# Mutating a nanobody against a PhnB-like protein

The target was a PhnB-like domain-containing protein from Mucilaginibacter.

Target sequence: MKVIPYLNFPGNTEEVLNHYQKVFNGTISDLNRFGESLPAEANYSDKIMHARLSFDDNMLMFSDGMPGQPVDHGNGIYLSIGLTDEVQARSVFDQLAEGGNVTMPMEKQFWGASFGQVTDRYGVSWMINCEL

Starting nanobody, numbered sequentially along the chain: DVQLVESGGGLVQAGGSLGLSCAASGTISNMFIMGWYRQAPGKQREMVATSWSNGYTSYADSAKGRFTISRDNAKNTVYLQMNSLKPEDTAVYYCNYVSFDYFGPAENYWGQGTQVTVSS

Structure prediction before any mutation:
């Protein structure tokens, strides 16, 4: 049994995919757009119906939702990243923080790790925990 | 599979009104789009109106203010109410059903079409 985060966005999933691919040095796969099944004149043809991003042993899944309502990712779920390379941890944190809201600056904590929290510009909340 | 049965086409005078319906049967997805498209002689097929399963609707500029798409979920039926009809609205009108799934390929179905003719 596996748990895979499935992230929805309000029509900008391709931008999100490209950003996370760069941040995590990941691979986009199974990319399927609504236009592969919508009539050619439809307004939603470029939107992502389904895609995957893989990096290391992780997988994230992505979709643009139906048009109309804004997407609210809330404030009760975090994607937590654990790593040991301080340079990489700072780079990942800073890239996720660009245009976002840092809720806890990345600093050394009493448990010996460098830790930070950020809600990125797409509304996704992350924790970065770098063991020192 | 999904089958689509269109009805309601016909001949109407300019300024008049006409209602189209399209009943879908078979395996109906939770996530789908039903819509009306039209094709006039010598022209490409164009979108008229769409109704997404979440209630979102969209209209072509030529239809806004005159046409209304609606859906009866109990009957799996989509309607197009066409008011203030113009000779330019003369076309074959096609019902379209698209189902999609986050984990599988989308499926696309078309009706046979129904003729709408608007006389001056």

All structures and effects on binding described here were computed, not measured.

Mutant 1. Y56L and N108L changed CDR2 and CDR3 of the starting design, the first baseline. Y56 had rested on target P67 and G68, and N108 had hydrogen-bonded to the backbone of target S37. This form was predicted to grip the target far less tightly. It had no reliable pose to inspect, although leucine can offer neither an aromatic face nor a side-chain hydrogen bond.

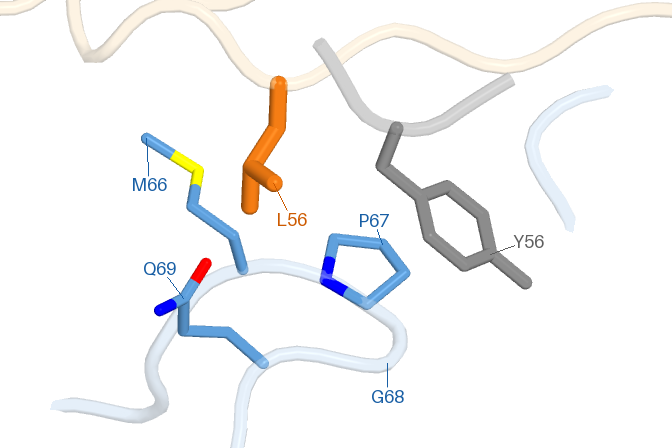
Y56L near target M66 to Q69, with the old side chain gray, the new one orange and target residues blue. In every panel, a dashed line is a polar contact in that particular model; a bond that most other predictions lack is treated as absent in the text.

Mutant 2. Y56R replaced the same ring on target P67 and G68, and G104S changed a CDR3 glycine with no lasting contact. The predicted consequence for complex formation was a large loss. The binder could not be placed confidently. Either the added charge or the loss of glycine's backbone freedom might have been responsible.

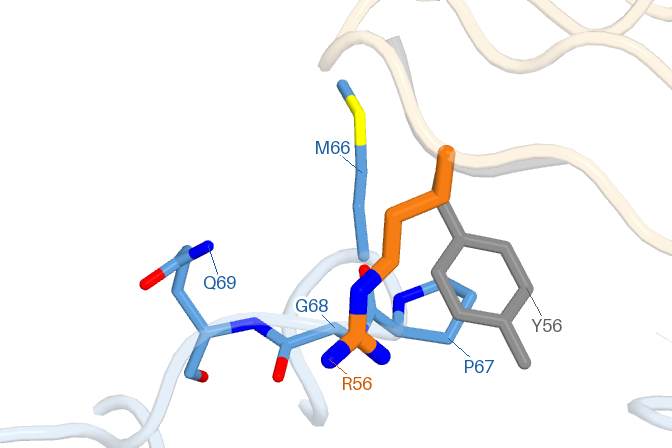
Y56R, overlaid on the baseline pose, near target M66 to Q69.

Mutant 3. M31R altered a CDR1 residue lying against target M66, and D101N a CDR3 residue with no steady partner. The pair was predicted to benefit binding and became the baseline. R31 still leaned on M66, as arginine's long aliphatic stem allows, and N101 stayed free. The contacts did not explain the gain, though the more positive charge may have suited a region near target D64.

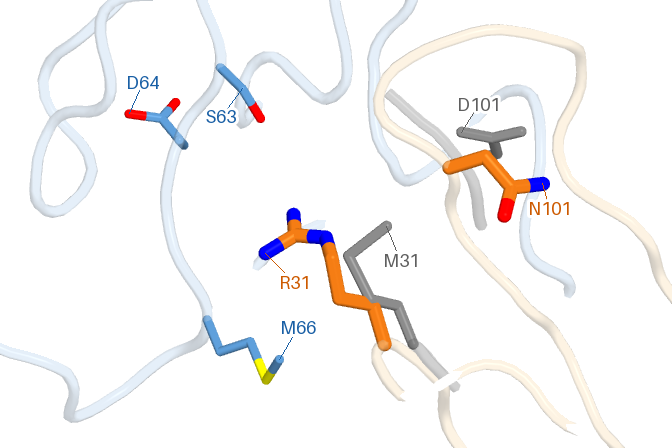
M31R and D101N with target S63, D64 and M66.

Mutant 4. S29I in CDR1 and E107G in CDR3 changed two residues that had no persistent contact with the target. The predicted binding verdict was strongly unfavorable. No dependable pose emerged. With no direct contact to lose, the cause may have been indirect, such as altered loop shape.

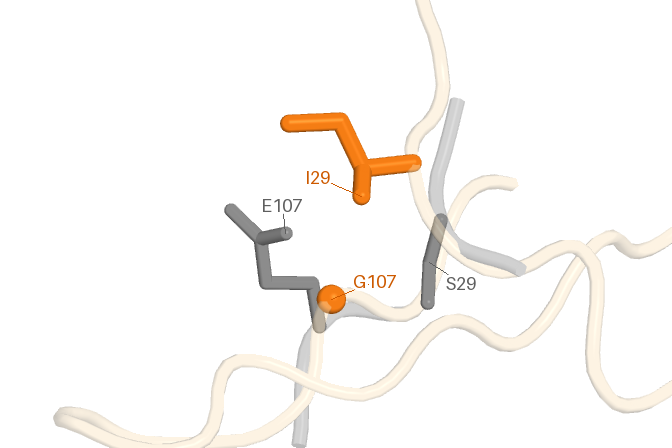
S29I and E107G, overlaid on the baseline pose, with no target residue close enough to draw.

Mutant 5. S58N changed a CDR2 residue that grazed target E41. Y102R replaced a CDR3 ring that lay against target Y6, at a position making backbone hydrogen bonds to target Y6 and H50. The variant was predicted to bind far worse. N58 still grazed E41, and R102 kept the Y6 packing and H50 bond but lost the bond to Y6. Such modest changes explained little, though arginine may have been a poor substitute for a ring.

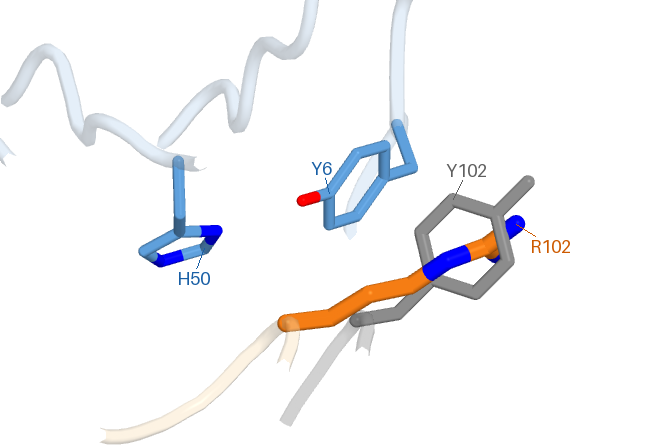
Y102R with target Y6 and H50.

Mutant 6. I33V shortened a CDR1 side chain touching target L38. N54Y replaced a CDR2 residue that touched target M66 and hydrogen-bonded to the backbone of target P67. This form was predicted to grip more tightly and became the baseline. V33 only brushed L38, while Y54 gave up the hydrogen bond and spread over target M66, G68, Q69 and P70. Binder R31 gained a bond to the target M49 backbone, binder W52 traded target F34 for L38, and binder Y102 lost its bond to Y6. Broader coverage by the ring plausibly helped, although neither mutation was tested alone.

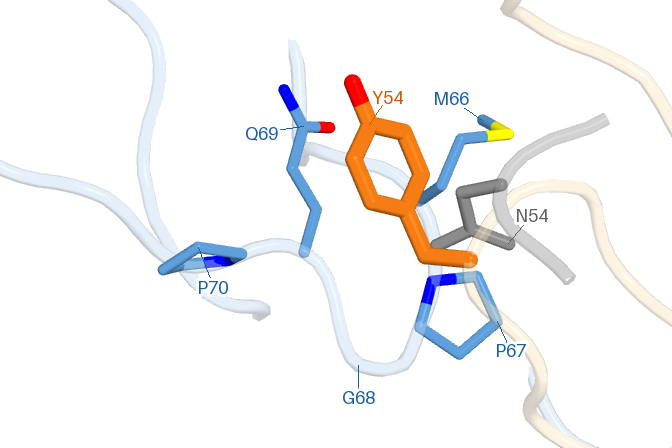
N54Y beside target M66 to P70.

Mutant 7. R31M reverted the arginine that touched target M66 and bonded to the target M49 backbone. Y102R again replaced the tyrosine engaging target Y6 and H50. A large loss in complex formation was predicted, with no trustworthy pose. Both mutants carrying Y102R had now fared badly, which cast suspicion on it without isolating it.

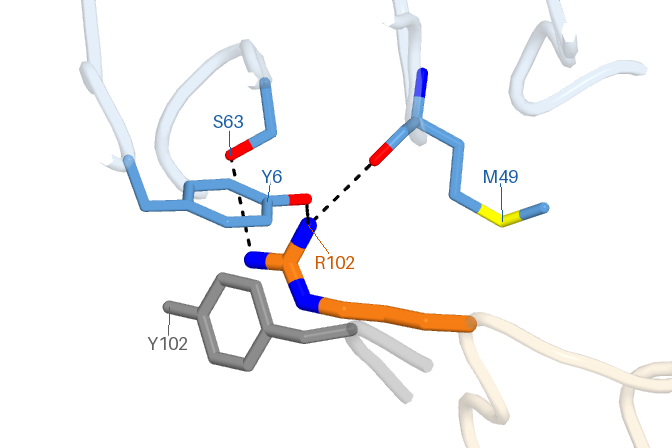
Y102R with target Y6, M49 and S63.

Mutant 8. F100L and Y102I made two CDR3 rings aliphatic. F100 had sat among target F34, S37, L38, M49 and M66, and Y102 had engaged target Y6 and H50. The pair was predicted to be detrimental to binding. L100 lost S37, I102 lost the H50 bond, and binder framework residues Y37 and W110 left target P39. Binder T50 gained a hydrogen bond to target E41, but the smaller side chains probably filled the hydrophobic surface less well.

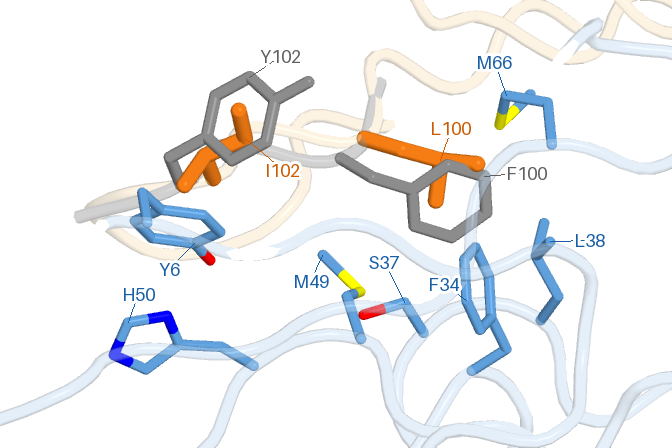
F100L and Y102I with target Y6, F34, S37, L38, M49, H50 and M66.

Mutant 9. Y56I replaced a tyrosine that by now hydrogen-bonded to target N43 as well as touching P67, and F100L again shrank the ring in the cluster around target F34. The predicted verdict was unfavorable. I56 touched target P67 and G68 but could not bond to N43, while L100 lost target S37 and L38. The repeated decline with F100L suggested that leucine was too small there, though both tests included a second mutation.

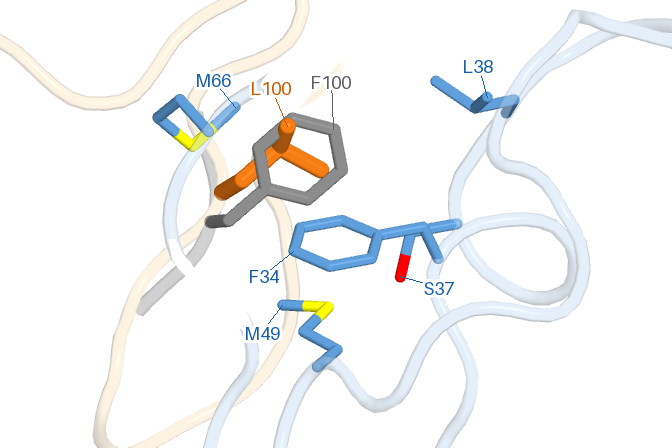
F100L with target F34, S37, L38, M49 and M66.

Mutant 10. V98S changed a CDR3 residue that skimmed target S37 and P39, and F100W enlarged the ring in the same hydrophobic cluster. The variant was predicted to bind far worse. S98 bonded to the S37 backbone and touched target L38, but W100 lost both of those residues, and binder R31 lost its bond to target M49. Tryptophan may have been too bulky to sit as phenylalanine had, and the new hydrogen bond evidently did not compensate.

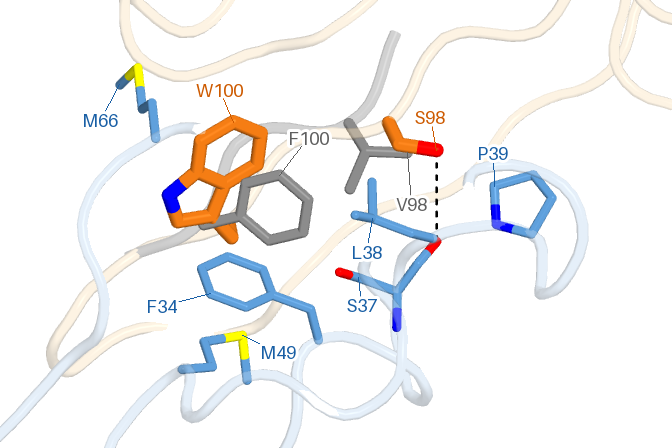
F100W and V98S with target F34, S37, L38, P39, M49 and M66.

Mutant 11. W52I replaced a CDR2 ring spanning target L38, Y44, M66 and P67, and F100P replaced the ring that shared L38 and M66 with it. This form was predicted to grip far less tightly. No convincing pose was found. Two large hydrophobic surfaces had gone at once, and proline may also have distorted CDR3.

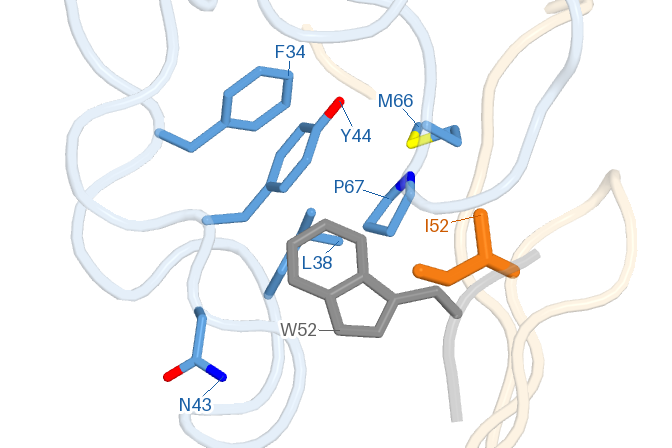
W52I with target F34, L38, N43, Y44, M66 and P67.

Mutant 12. W52Y put a smaller ring in place of that same tryptophan, and F103Y added a hydroxyl to the CDR3 ring on target Y6 and M61. The modelled consequence for complex formation was a large loss. Y103 kept both partners, but Y52 kept only target P67, and binder Y37 and W110 left target P39. The lost reach of tryptophan was the likelier cause, although a cost from the hydroxyl could not be excluded.

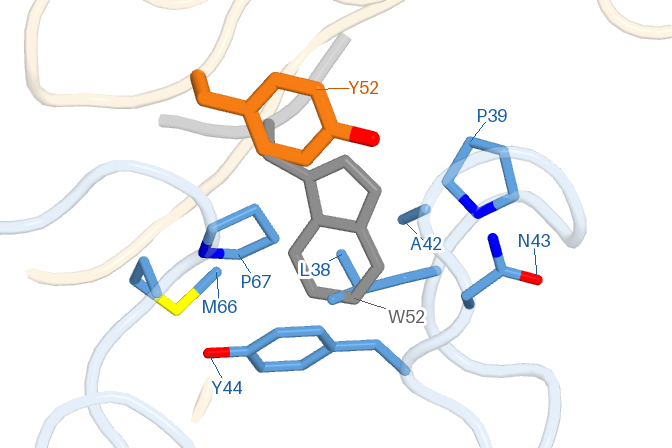
W52Y with target L38, P39, A42, N43, Y44, M66 and P67.

Mutant 13. Y54F removed only the hydroxyl from the ring covering target M66, G68, Q69 and P70. It was predicted to be about neutral for binding, and the baseline kept Y54. F54 retained all four partners, suggesting that the ring did the work and the hydroxyl added little.

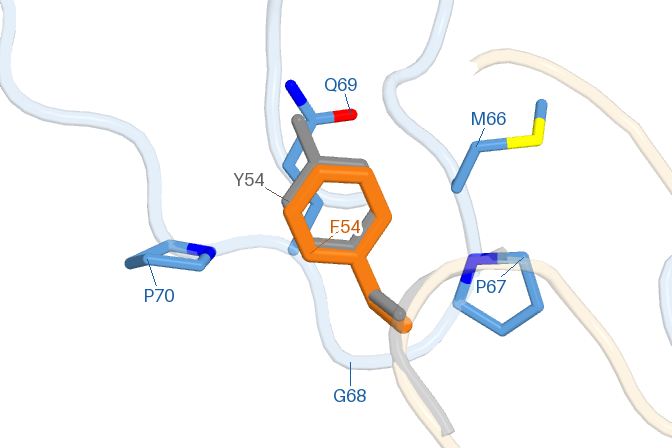
Y54F beside target M66 to P70.

Mutant 14. Y54L replaced that ring altogether, and N96K lengthened a CDR3 residue that just reached target P39. The predicted verdict was unfavorable. L54 kept target M66 and Q69 but lost G68 and P70. K96 bonded to the target S37 backbone, while binder Y37 and W110 left P39. Either loss could have mattered, but leucine's smaller footprint fitted a preference for a broad, flat side chain at 54.

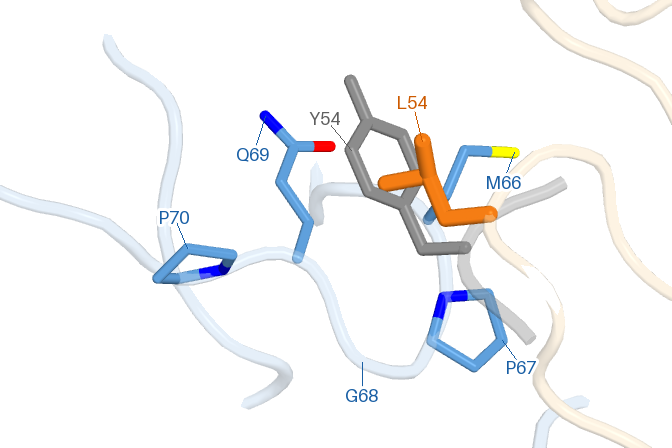
Y54L beside target M66 to P70.

Mutant 15. S58E lengthened a CDR2 serine that now made only glancing contact with target N43. The variant was predicted to bind better and became the baseline. E58 lay against target A42 and N43 and hydrogen-bonded to both the backbone and side chain of N43. Glutamate's reach and its two acceptor oxygens probably explained the gain, which came even though binder R31 lost its bond to target M49.

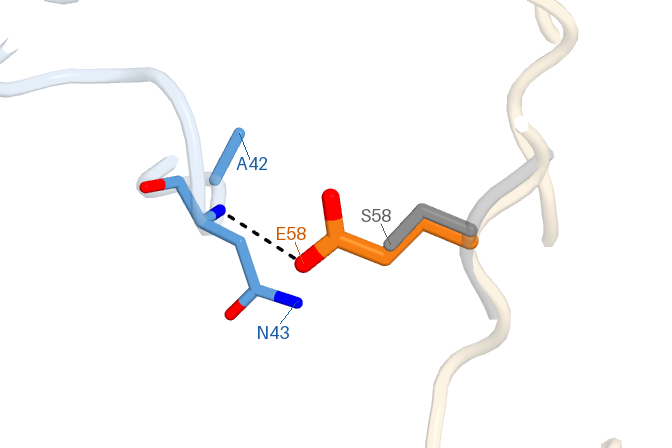
S58E with target A42 and N43.

Mutant 16. Y56E replaced the tyrosine that touched target P67 and bonded to target N43. This form was predicted to grip about as tightly, and Y56 stayed in the baseline. E56 kept P67, but both it and binder E58 lacked a bond to the N43 side chain. The ring and those bonds thus seemed dispensable here, a reason not to blame position 56 alone for the earlier double mutants.

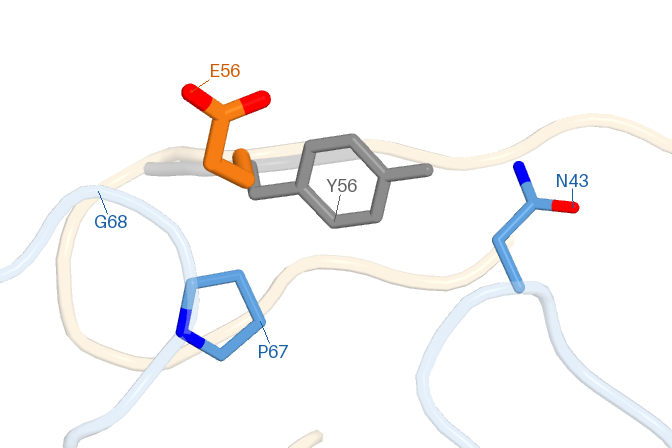
Y56E with target N43, P67 and G68.

Mutant 17. S53D put a charge on a CDR2 residue that only brushed target M66. A large loss in complex formation was predicted. D53 found no steady partner, binder Y56 lost its bond to target N43, and binder E58 lost target A42 and the N43 backbone bond. Aspartate may have been poorly accommodated beside the nonpolar M66, shifting the loop and disturbing its neighbors.

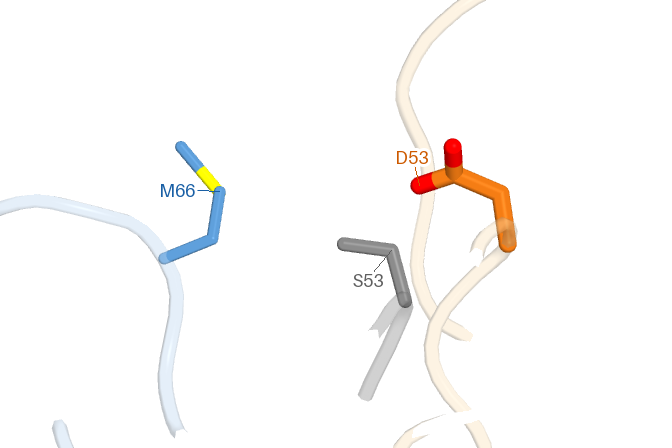
S53D with target M66.

Mutant 18. E58K reversed the charge of the residue engaging target A42 and N43, and F103L removed the ring on target Y6 and M61. The pair was predicted to be strongly detrimental to binding. No pose was reliable. Lysine cannot accept hydrogen bonds as glutamate does, and leucine offers less surface than phenylalanine, so either could have contributed.

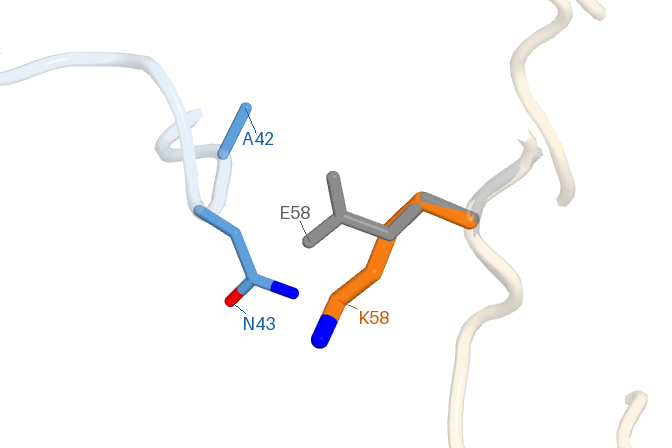
E58K, overlaid on the baseline pose, with target A42 and N43.

The best design was mutant 15, carrying M31R, I33V, N54Y, S58E and D101N. It had a confidently modelled interface and was predicted to bind far better than the starting nanobody.

Final sequence: DVQLVESGGGLVQAGGSLGLSCAASGTISNRFVMGWYRQAPGKQREMVATSWSYGYTEYADSAKGRFTISRDNAKNTVYLQMNSLKPEDTAVYYCNYVSFNYFGPAENYWGQGTQVTVSS

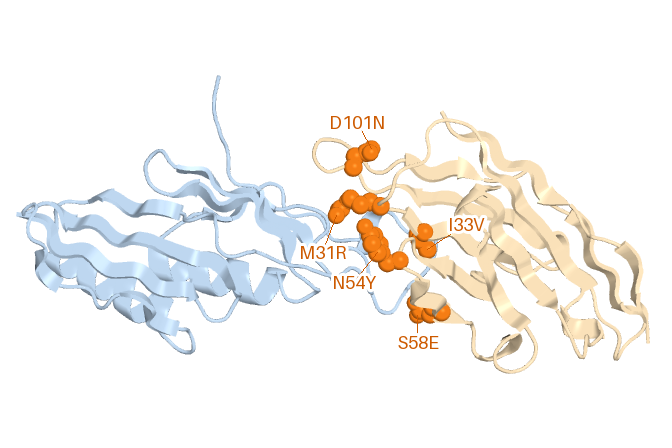
The final complex, with the target pale blue, the binder pale orange and the side chains that differ from the start as orange spheres.

The predictions favored aromatic coverage of the target's loops, with tryptophan at binder position 52 across L38, Y44, M66 and P67, and phenylalanine at 100 among F34, L38, M49 and M66. Position 54 suited tyrosine or phenylalanine over target M66 and G68 to P70. Binder Y102 and F103 covered target Y6, also reaching H50 and M61 respectively, while binder Y37 and W110 met target P39 and binder R31 lay on target M66. The clearest polar preference was glutamate at 58, reaching the backbone of target N43. Position 56 tolerated tyrosine or glutamate in that setting.

The predictions argued most directly against aspartate at 53. They also disfavored smaller side chains at 52, leucine at 54, lysine at 58 and replacement of the rings at 100, 102 or 103, though all of that evidence came from paired mutations. Overall, they favored keeping the aromatic core intact and adding a well-placed hydrogen-bond acceptor at its edge.